# Reading a nanobody interface with a YqcC-like protein

The target is a YqcC-like domain-containing protein from Gammaproteobacteria: MSHNLHIALAEILMDVEKELRELRLWECDALPEAALLSQQPFAIDTMSFPQWLQFIFLPRMYTLVEQQLPLPGNCGIAPMAEQYFAPLSLNTSPLIDHLQQIDRLLTRS

The starting binder is a 115-residue nanobody: QLQLVESGGGLVQAGGSMRLSCAASRNIDGYFFGWHRQAPGKQRELVAKIFTDIIGYADSVKGRFTISRDNTKNTVYLQMNSLKVEDTAVYYCAASDFLTGEEYWGQGTQVTVSS

Predicted structure:
């Protein structure tokens, strides 16, 4: 069970990274240290949602998959993406679809 | 629900040290943890934050305070050294789920630094 879930998650995570790169939302430089001192969920006060995906979410999720660690049982990141990207003119449907898949995969009832 | 219980506060002389503990009711992986403080008549402020190996400090405590965690004990610590009278406050442990944003707060522990 958990091996299949880890494999499925790994594939979607790689797709998320691919979409961030294709949309040119993947940054070359590290975030400044001050961005890591966020006082709000998803670091919305100190970084953009694509930065949060790149520098917080993906590194942690890759570690969980690569080391076959227990996966969280609840995830709600797709709504954040929908809100962030709604006013922008980017074609983010594939990225949001991947994030919805992650939410469904990790939110077990 | 994640429950947080702070301990370790009390009275300490200026220049002294104190360690605060925040015991969580379950595994702490997947949560950002922060220590906040609120002095009388002031707004609550973030003191230190930790998530996995990511650690940050407010400028006012850099070099004096150290946040750490022990996953086997489901506990987050704040080591406070070189305490000043202005560090006097109620210290709160807070956690947020990094995937849902749900926040949880402890009841707080008083730290009083006397000159």
């Amino acid at each position: 069970m958990s091996h299949n879930l880890h494999i499925a998650l790994a594939e979607i995570l790689m797709d998320v990274e691919k979409e961030l790169r294709e949309l040119r939302l993947w940054e070359c430089d590290a975030l400044p240290e001050a961005a890591l001192l966020s006082q709000q969920p998803f670091a919305i006060d100190t970084m953009s949602f694509p930065q949060w995906l790149q520098f917080i979410f993906l590194p942690r999720m890759y570690t969980l998959v690569e080391q076959q660690l227990p996966l969280p049982g609840n995830c709600g990141i797709a709504p954040m993406a929908e809100q962030y990207f709604a006013p922008l003119s980017l074609n983010t449907s594939p990225l949001i679809d991947h994030l919805q898949q992650i939410d469904r995969l990790l939110t077990r009832s | 629900q994640l429950q947080l219980v702070e301990s370790g506060g009390g009275l300490v002389q200026a220049g002294g040290s104190m360690r605060l503990s925040c015991a969580a009711s379950r595994n702490i992986d997947g949560y950002f943890f922060g220590w906040h403080r609120q002095a009388p008549g002031k707004q609550r402020e973030l003191v230190a934050k930790i998530f996995t190996d990511i650690i940050g400090y407010a400028d006012s405590v850099k070099g004096r305070f150290t946040i750490s965690r022990d996953n086997t004990k489901n506990t987050v610590y704040l080591q406070m050294n070189s305490l000043k009278v202005e560090d006097t406050a109620v210290y709160y442990c807070a956690a947020s789920d990094f995937l849902t944003g749900e926040e949880y707060w402890g009841q707080g522990t008083q730290v009083t630094v006397s000159s």

The site combines helices and loops. On the target, a helical stretch presents Trp52, Ile56, Phe57, Arg60 and Met61, with Leu36 through Phe42 and the loop from Pro72 to Gly76 completing the surface. The nanobody meets it with its three binding loops, CDR1, CDR2 and CDR3, and part of its framework. Numbering runs sequentially along each chain and follows no antibody scheme.

Every structure and outcome here is a model prediction, so experiments might show different effects on binding. Each trial makes one or more swaps in the parent sequence, meaning the best design so far, and is compared with it.

## Contacts across the binding loops

The first trial, F32Y in CDR1, is inferior by the score. In the parent sequence, the binder's Phe32 rests against target Ile56, but the tyrosine variant cannot be placed reliably on the target. Tyrosine adds only a hydroxyl, which suggests that this nonpolar spot has little room for an extra polar group.

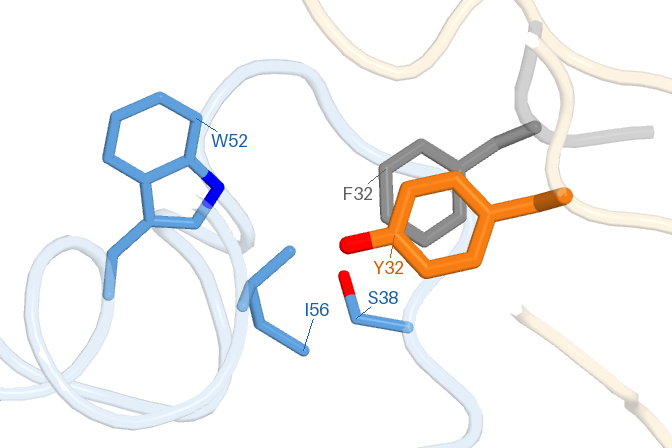
F32Y near target Ser38, Trp52 and Ile56, with the old side chain in gray, the new one in orange and target residues in blue. Here and below, any dashes link polar atoms that lie close in one sampled model; a bond that most other predictions lack is treated as absent in the text.

L99V, in CDR3, is also inferior by the score. The binder's Leu99 lies against target Phe57, Pro72 and Cys75, while its backbone hydrogen-bonds to that of target Gly76. With valine, the docking becomes uncertain. Valine is still hydrophobic, but it is shorter and branches closer to the backbone, so it probably cannot fill the same space.

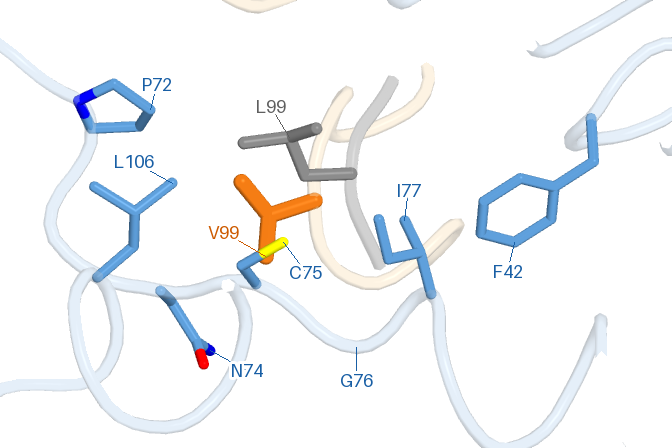
L99V laid onto the parent's pose, near target Phe42, Pro72, Cys75 and Gly76.

The combination K49N/F51S/E103H proves inferior by the score. In the parent's CDR2, Lys49 hydrogen-bonds to the backbone of target Ser38, and Phe51 leans on target Ile56 and Arg60. In CDR3, Glu103 touches target Pro41. The variant yields no trustworthy complex, and because the swaps come together, the loss cannot be assigned to any one of them.

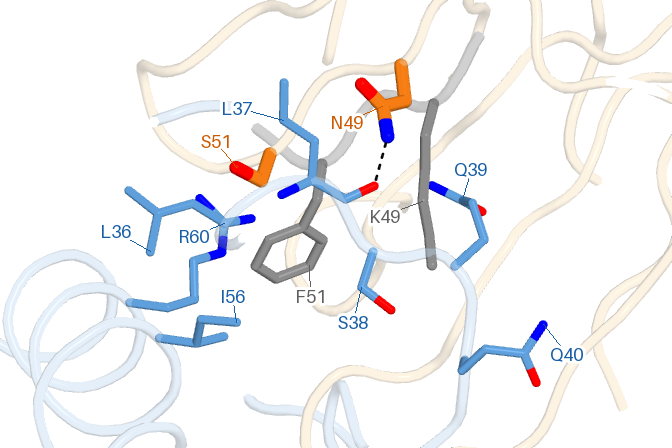
The K49N/F51S swaps beside target Leu36, Ser38, Ile56 and Arg60.

## Around the target's Arg60

G30N, in CDR1, is far superior by the score. Glycine has no side chain and makes no consistent contact here, whereas asparagine hydrogen-bonds to target Arg60. Its amide oxygen is a natural acceptor for arginine's donor groups, which plausibly explains the gain, even though the binder's Glu103 loses touch with target Pro41. Asn30 becomes part of the parent sequence.

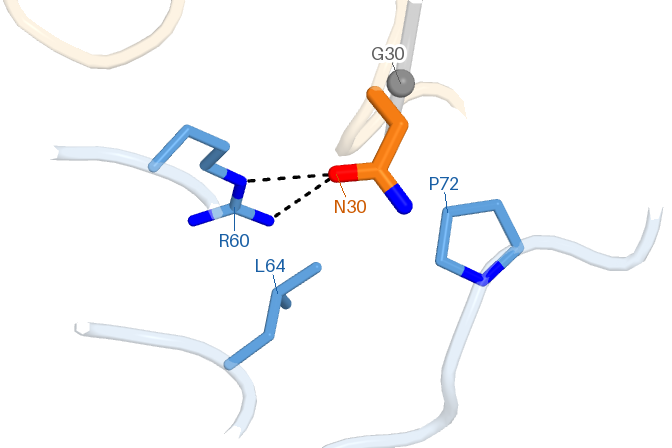
G30N with target Arg60, Leu64 and Pro72.

Against this new parent, F98I in CDR3 is inferior by the score. The binder's Phe98 sits against target Phe57, Arg60 and Met61. Isoleucine keeps Arg60 but trades the others for target Trp52, and the binder's Asp29 gains a salt bridge to Arg60. The new contacts apparently do not make up for losing a broad, flat ring against the helix.

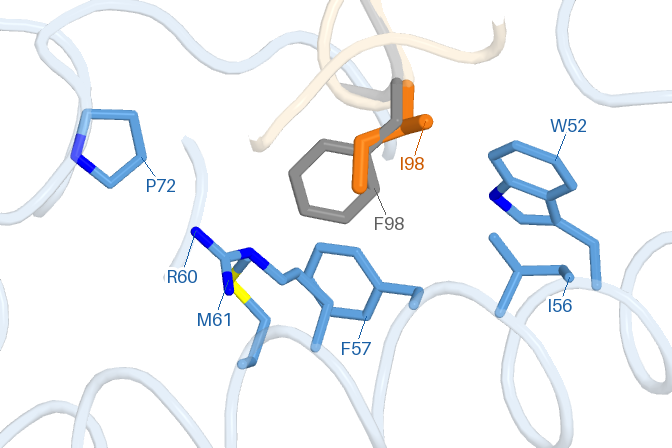
F98I among target Trp52, Phe57, Arg60 and Met61.

By the score, the CDR1 swap D29I is far inferior. The binder's Asp29 only grazes target Arg60 in the parent, yet the isoleucine variant has no dependable placement. So light a contact does not explain so large a loss. One possibility is that the negative charge helps attract the arginine even without a steady salt bridge.

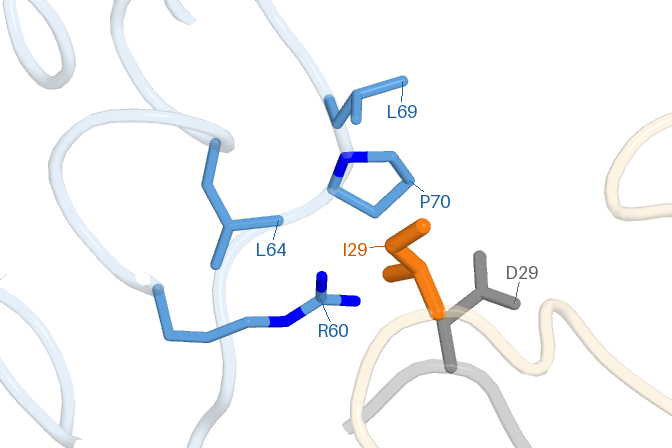
D29I near target Arg60, Leu64, Leu69 and Pro70.

## The rim near the target's Leu37

Y57F, in CDR2, is about level with the parent sequence by the score. The binder's Tyr57 brushes target Glu33 and Leu37, and phenylalanine retains only a faint contact with Leu37. The hydroxyl seems to contribute little at this edge of the site. The parent keeps its tyrosine.

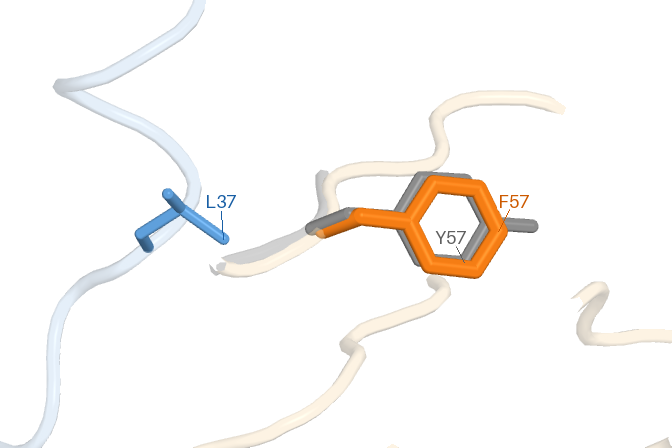
Y57F beside target Leu37.

## Between the target's helix and its Pro72 loop

The CDR3 swap L99N comes out far inferior by the score. In the current parent, Leu99 nestles among target Phe57, Met61, Pro72 and Cys75 and keeps its backbone hydrogen bond to Gly76. Asparagine leaves the complex poorly defined. It is close to leucine in size, so the likely problem is burying a polar amide among largely nonpolar side chains.

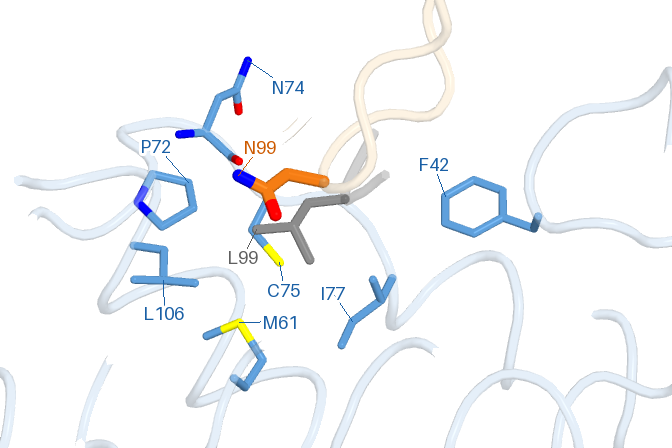
L99N overlaid on the parent's pose, with target Phe42, Met61, Pro72 and Cys75.

Next door, F98D is far inferior by the score as well. The binder's ring normally covers target Phe57, Arg60 and Met61, and no convincing arrangement emerges with aspartate. A nearby arginine might seem to invite an acid, but this position appears to need hydrophobic bulk. That would also explain why isoleucine costs less here.

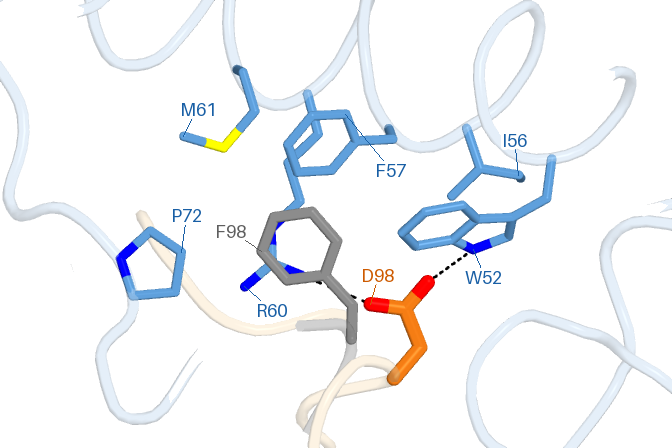
F98D facing target Phe57, Arg60 and Met61.

N30Y, back in CDR1, is inferior by the score. The binder gives up its Asn30 hydrogen bond to target Arg60. Tyrosine instead lies along target Leu64, Pro70, Leu71 and Pro72, and hydrogen-bonds to the backbone of Pro70 and Leu71. It touches more of the target, but a polar link to Arg60 seems to be worth more.

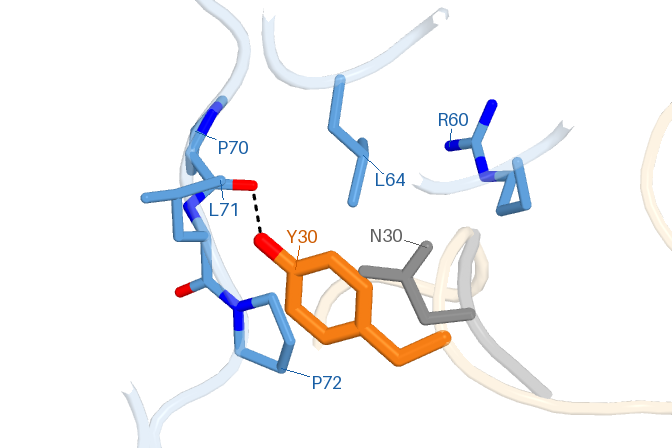
N30Y with target Arg60, Leu64, Pro70, Leu71 and Pro72.

With L99W, the design is far inferior by the score. Leucine's fit against target Phe57, Met61, Pro72 and Cys75 gives way to an uncertain docking, probably because tryptophan is too bulky. Taken with valine and asparagine, this points to a pocket that selects for size and shape as well as hydrophobicity.

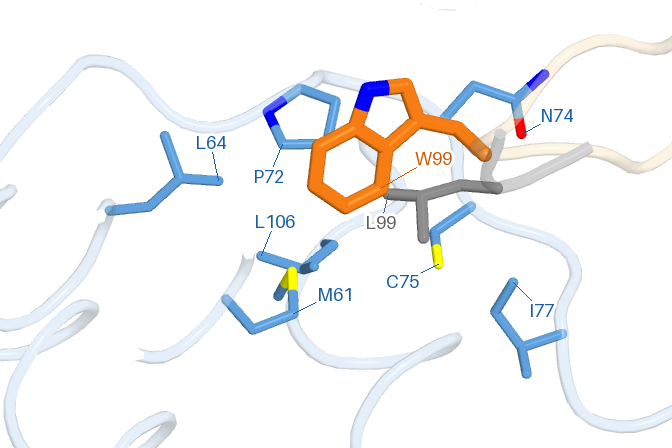
L99W among target Met61, Pro72, Cys75, Ile77 and Leu106.

T100V, one step along CDR3, is inferior by the score. The binder's Thr100 touches target Asn74, and valine keeps that contact while adding target Cys75. The contacts alone do not account for the loss. Valine replaces a hydroxyl with a methyl group, which may be less comfortable beside a polar stretch of loop.

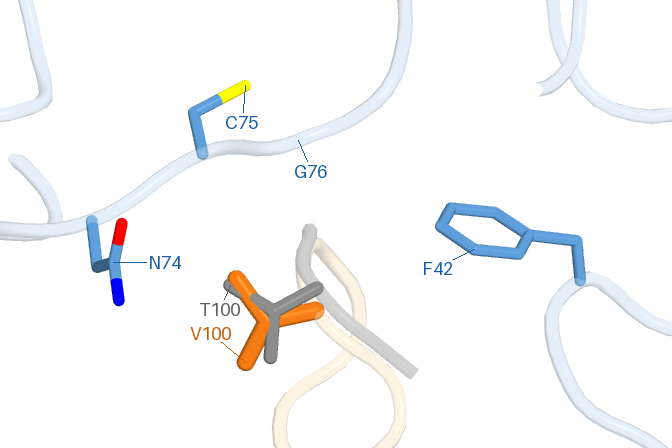
T100V next to target Phe42, Asn74, Cys75 and Gly76.

## Along the target's Ile56 and Arg60

The CDR2 swap F51Y is far inferior by the score. The binder's Phe51 presses against target Ile56 and Arg60, but with tyrosine the nanobody cannot be positioned with confidence. The added hydroxyl may crowd the helix or become buried without a hydrogen-bond partner. The same chemical difference hardly matters at binder position 57, where the ring is only in light contact.

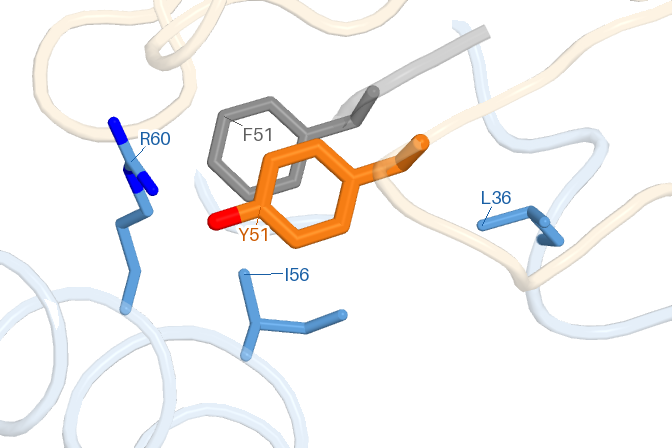
F51Y beside target Leu36, Ile56 and Arg60.

N30L in CDR1 turns out inferior by the score. Leucine replaces the hydrogen bond to target Arg60 with packing against Arg60, Leu64 and Pro72. Elsewhere, the binder's Asp29 gains a salt bridge to Arg60, and its Phe98 reaches target Trp52 and Ile56. As with tyrosine, wider contact does not seem to compensate for losing a polar partner for the arginine at position 30.

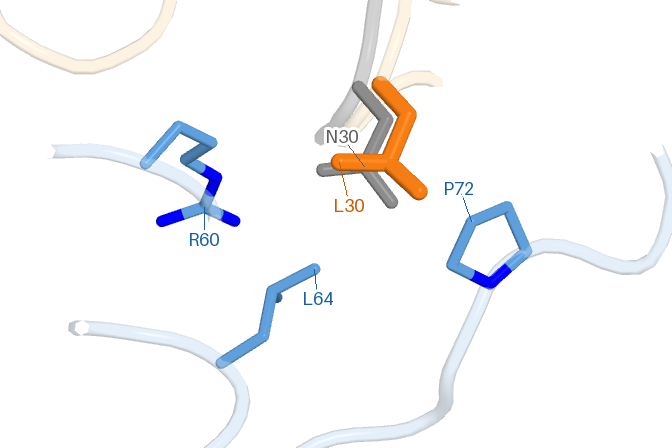
N30L near target Arg60, Leu64 and Pro72.

Together, T52L/I55T/G101R are far inferior by the score. In the parent's CDR2, Thr52 rests on target Arg60, and Ile55 skims target Glu33 and Leu36. In CDR3, Gly101 just reaches target Pro41 and Phe42. The variant has no reliable bound arrangement. A long, charged arginine could be hard to fit in place of glycine, but this trial cannot separate that from the other swaps.

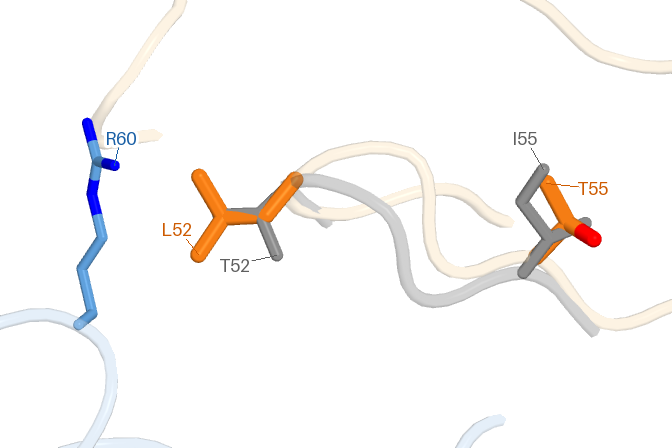
The T52L/I55T swaps laid onto the parent's pose, with target Arg60.

## The target's Leu36 to Phe42 stretch and its neighbors

N30D/I54L/G101A is superior by the score. In CDR1, Asp30 turns the hydrogen bond with target Arg60 into a salt bridge. In CDR2, Leu54 touches target Leu36, as isoleucine does in the parent. In CDR3, alanine's methyl group firms up a marginal contact with target Pro41 and Phe42.

There are losses too: the backbone hydrogen bond from binder Leu99 to target Gly76, and the contact between binder Thr100 and target Asn74. Charge pairing and closer packing are both plausible sources of the net gain, but no swap is tested alone. All three pass into the parent sequence.

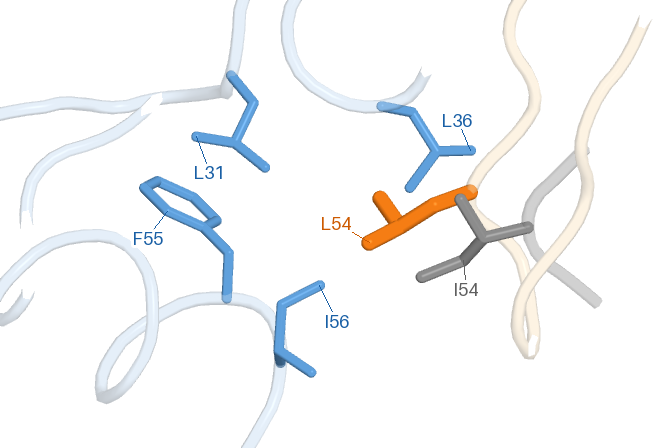
The I54L swap among target Leu31, Leu36, Phe55 and Ile56.

K49V, in CDR2, is far inferior by the score. The binder's Lys49 lies against target Leu36 and hydrogen-bonds to the backbone of target Ser38. Valine has neither the reach nor the side-chain donor for that bond. It ends up against target Gly76, with the nanobody docked differently, suggesting that lysine helps set the binder's orientation.

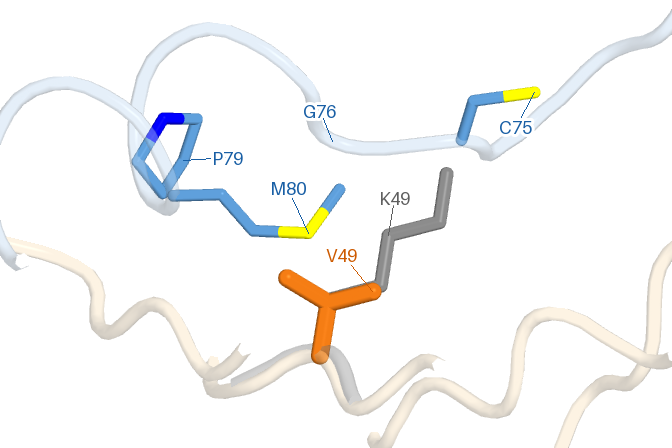
K49V with the parent binder laid onto the new pose, near target Cys75, Gly76, Pro79 and Met80.

In CDR1, F32L is superior by the score. The binder's Phe32 contacts target Leu36 and Ile56 in this parent, whereas leucine settles against target Trp52. The binder's framework His36 now meets target Gln39, Leu99 recovers its backbone bond to target Gly76, and Thr100 again touches target Asn74. A smaller nonpolar side chain may let the surfaces seat more comfortably, which also fits the result with the larger, more polar tyrosine. Leu32 is kept.

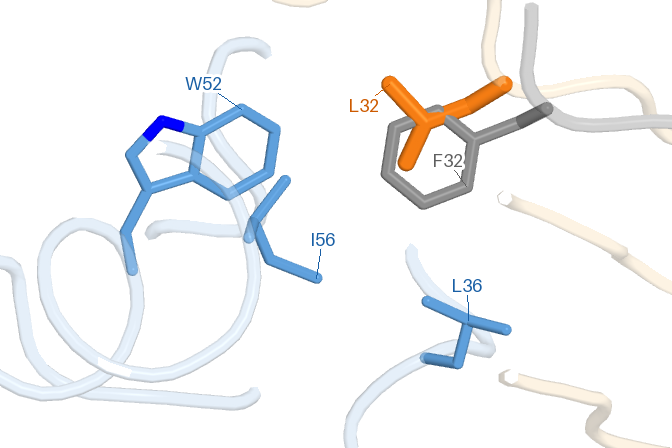
F32L beside target Leu36, Trp52 and Ile56.

## The interface as a whole

The best design overall carries G30D/F32L/I54L/G101A. It is far superior to the start by the score, and its interface is predicted with confidence.

Its sequence is: QLQLVESGGGLVQAGGSMRLSCAASRNIDDYLFGWHRQAPGKQRELVAKIFTDLIGYADSVKGRFTISRDNTKNTVYLQMNSLKVEDTAVYYCAASDFLTAEEYWGQGTQVTVSS

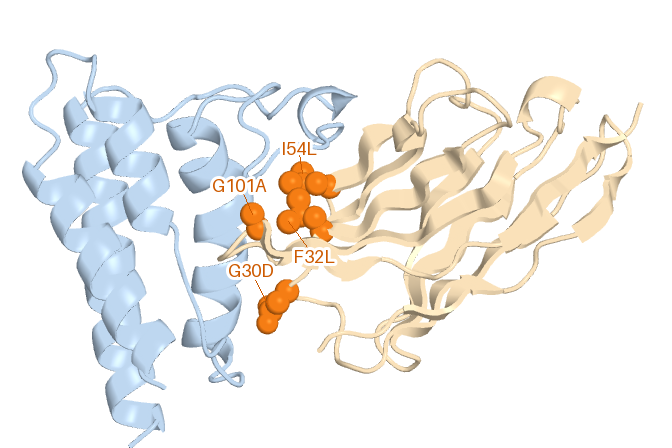
The final complex, with the target in pale blue, the binder in pale orange and side chains that differ from the start as orange spheres.

The predictions favor a binder that offers target Arg60 polar or acidic partners. Asparagine at binder position 30 gives the largest gain, and in the final design both Asp29 and Asp30 form salt bridges to that arginine. Isoleucine at 29 is disfavored, and tyrosine or leucine at 30 falls short of asparagine despite touching more surface.

Beside this charged patch, the predictions favor closely fitted hydrophobic side chains. The binder's Phe51 and Phe98 cover the helix, Leu99 fills the space between helix and loop, and Leu32 meets target Trp52. The changes to avoid are an added hydroxyl at 32 or 51, loss of the ring at 98, and a shorter, bulkier or polar residue at 99.

Toward the edges, the favored binder keeps Lys49 as a long hydrogen-bond donor to the backbone of target Ser38, and a small polar Thr100 beside target Asn74. Its Leu54 and Ala101 supply nonpolar packing, though their support comes only from a combined trial. The framework also takes part in the modelled complex, with Leu46 against target Leu37 to Gln39 and Lys62 paired with target Glu33, but neither position is tested. Across this site, the predictions favor matching shape and polarity over simply adding contacts.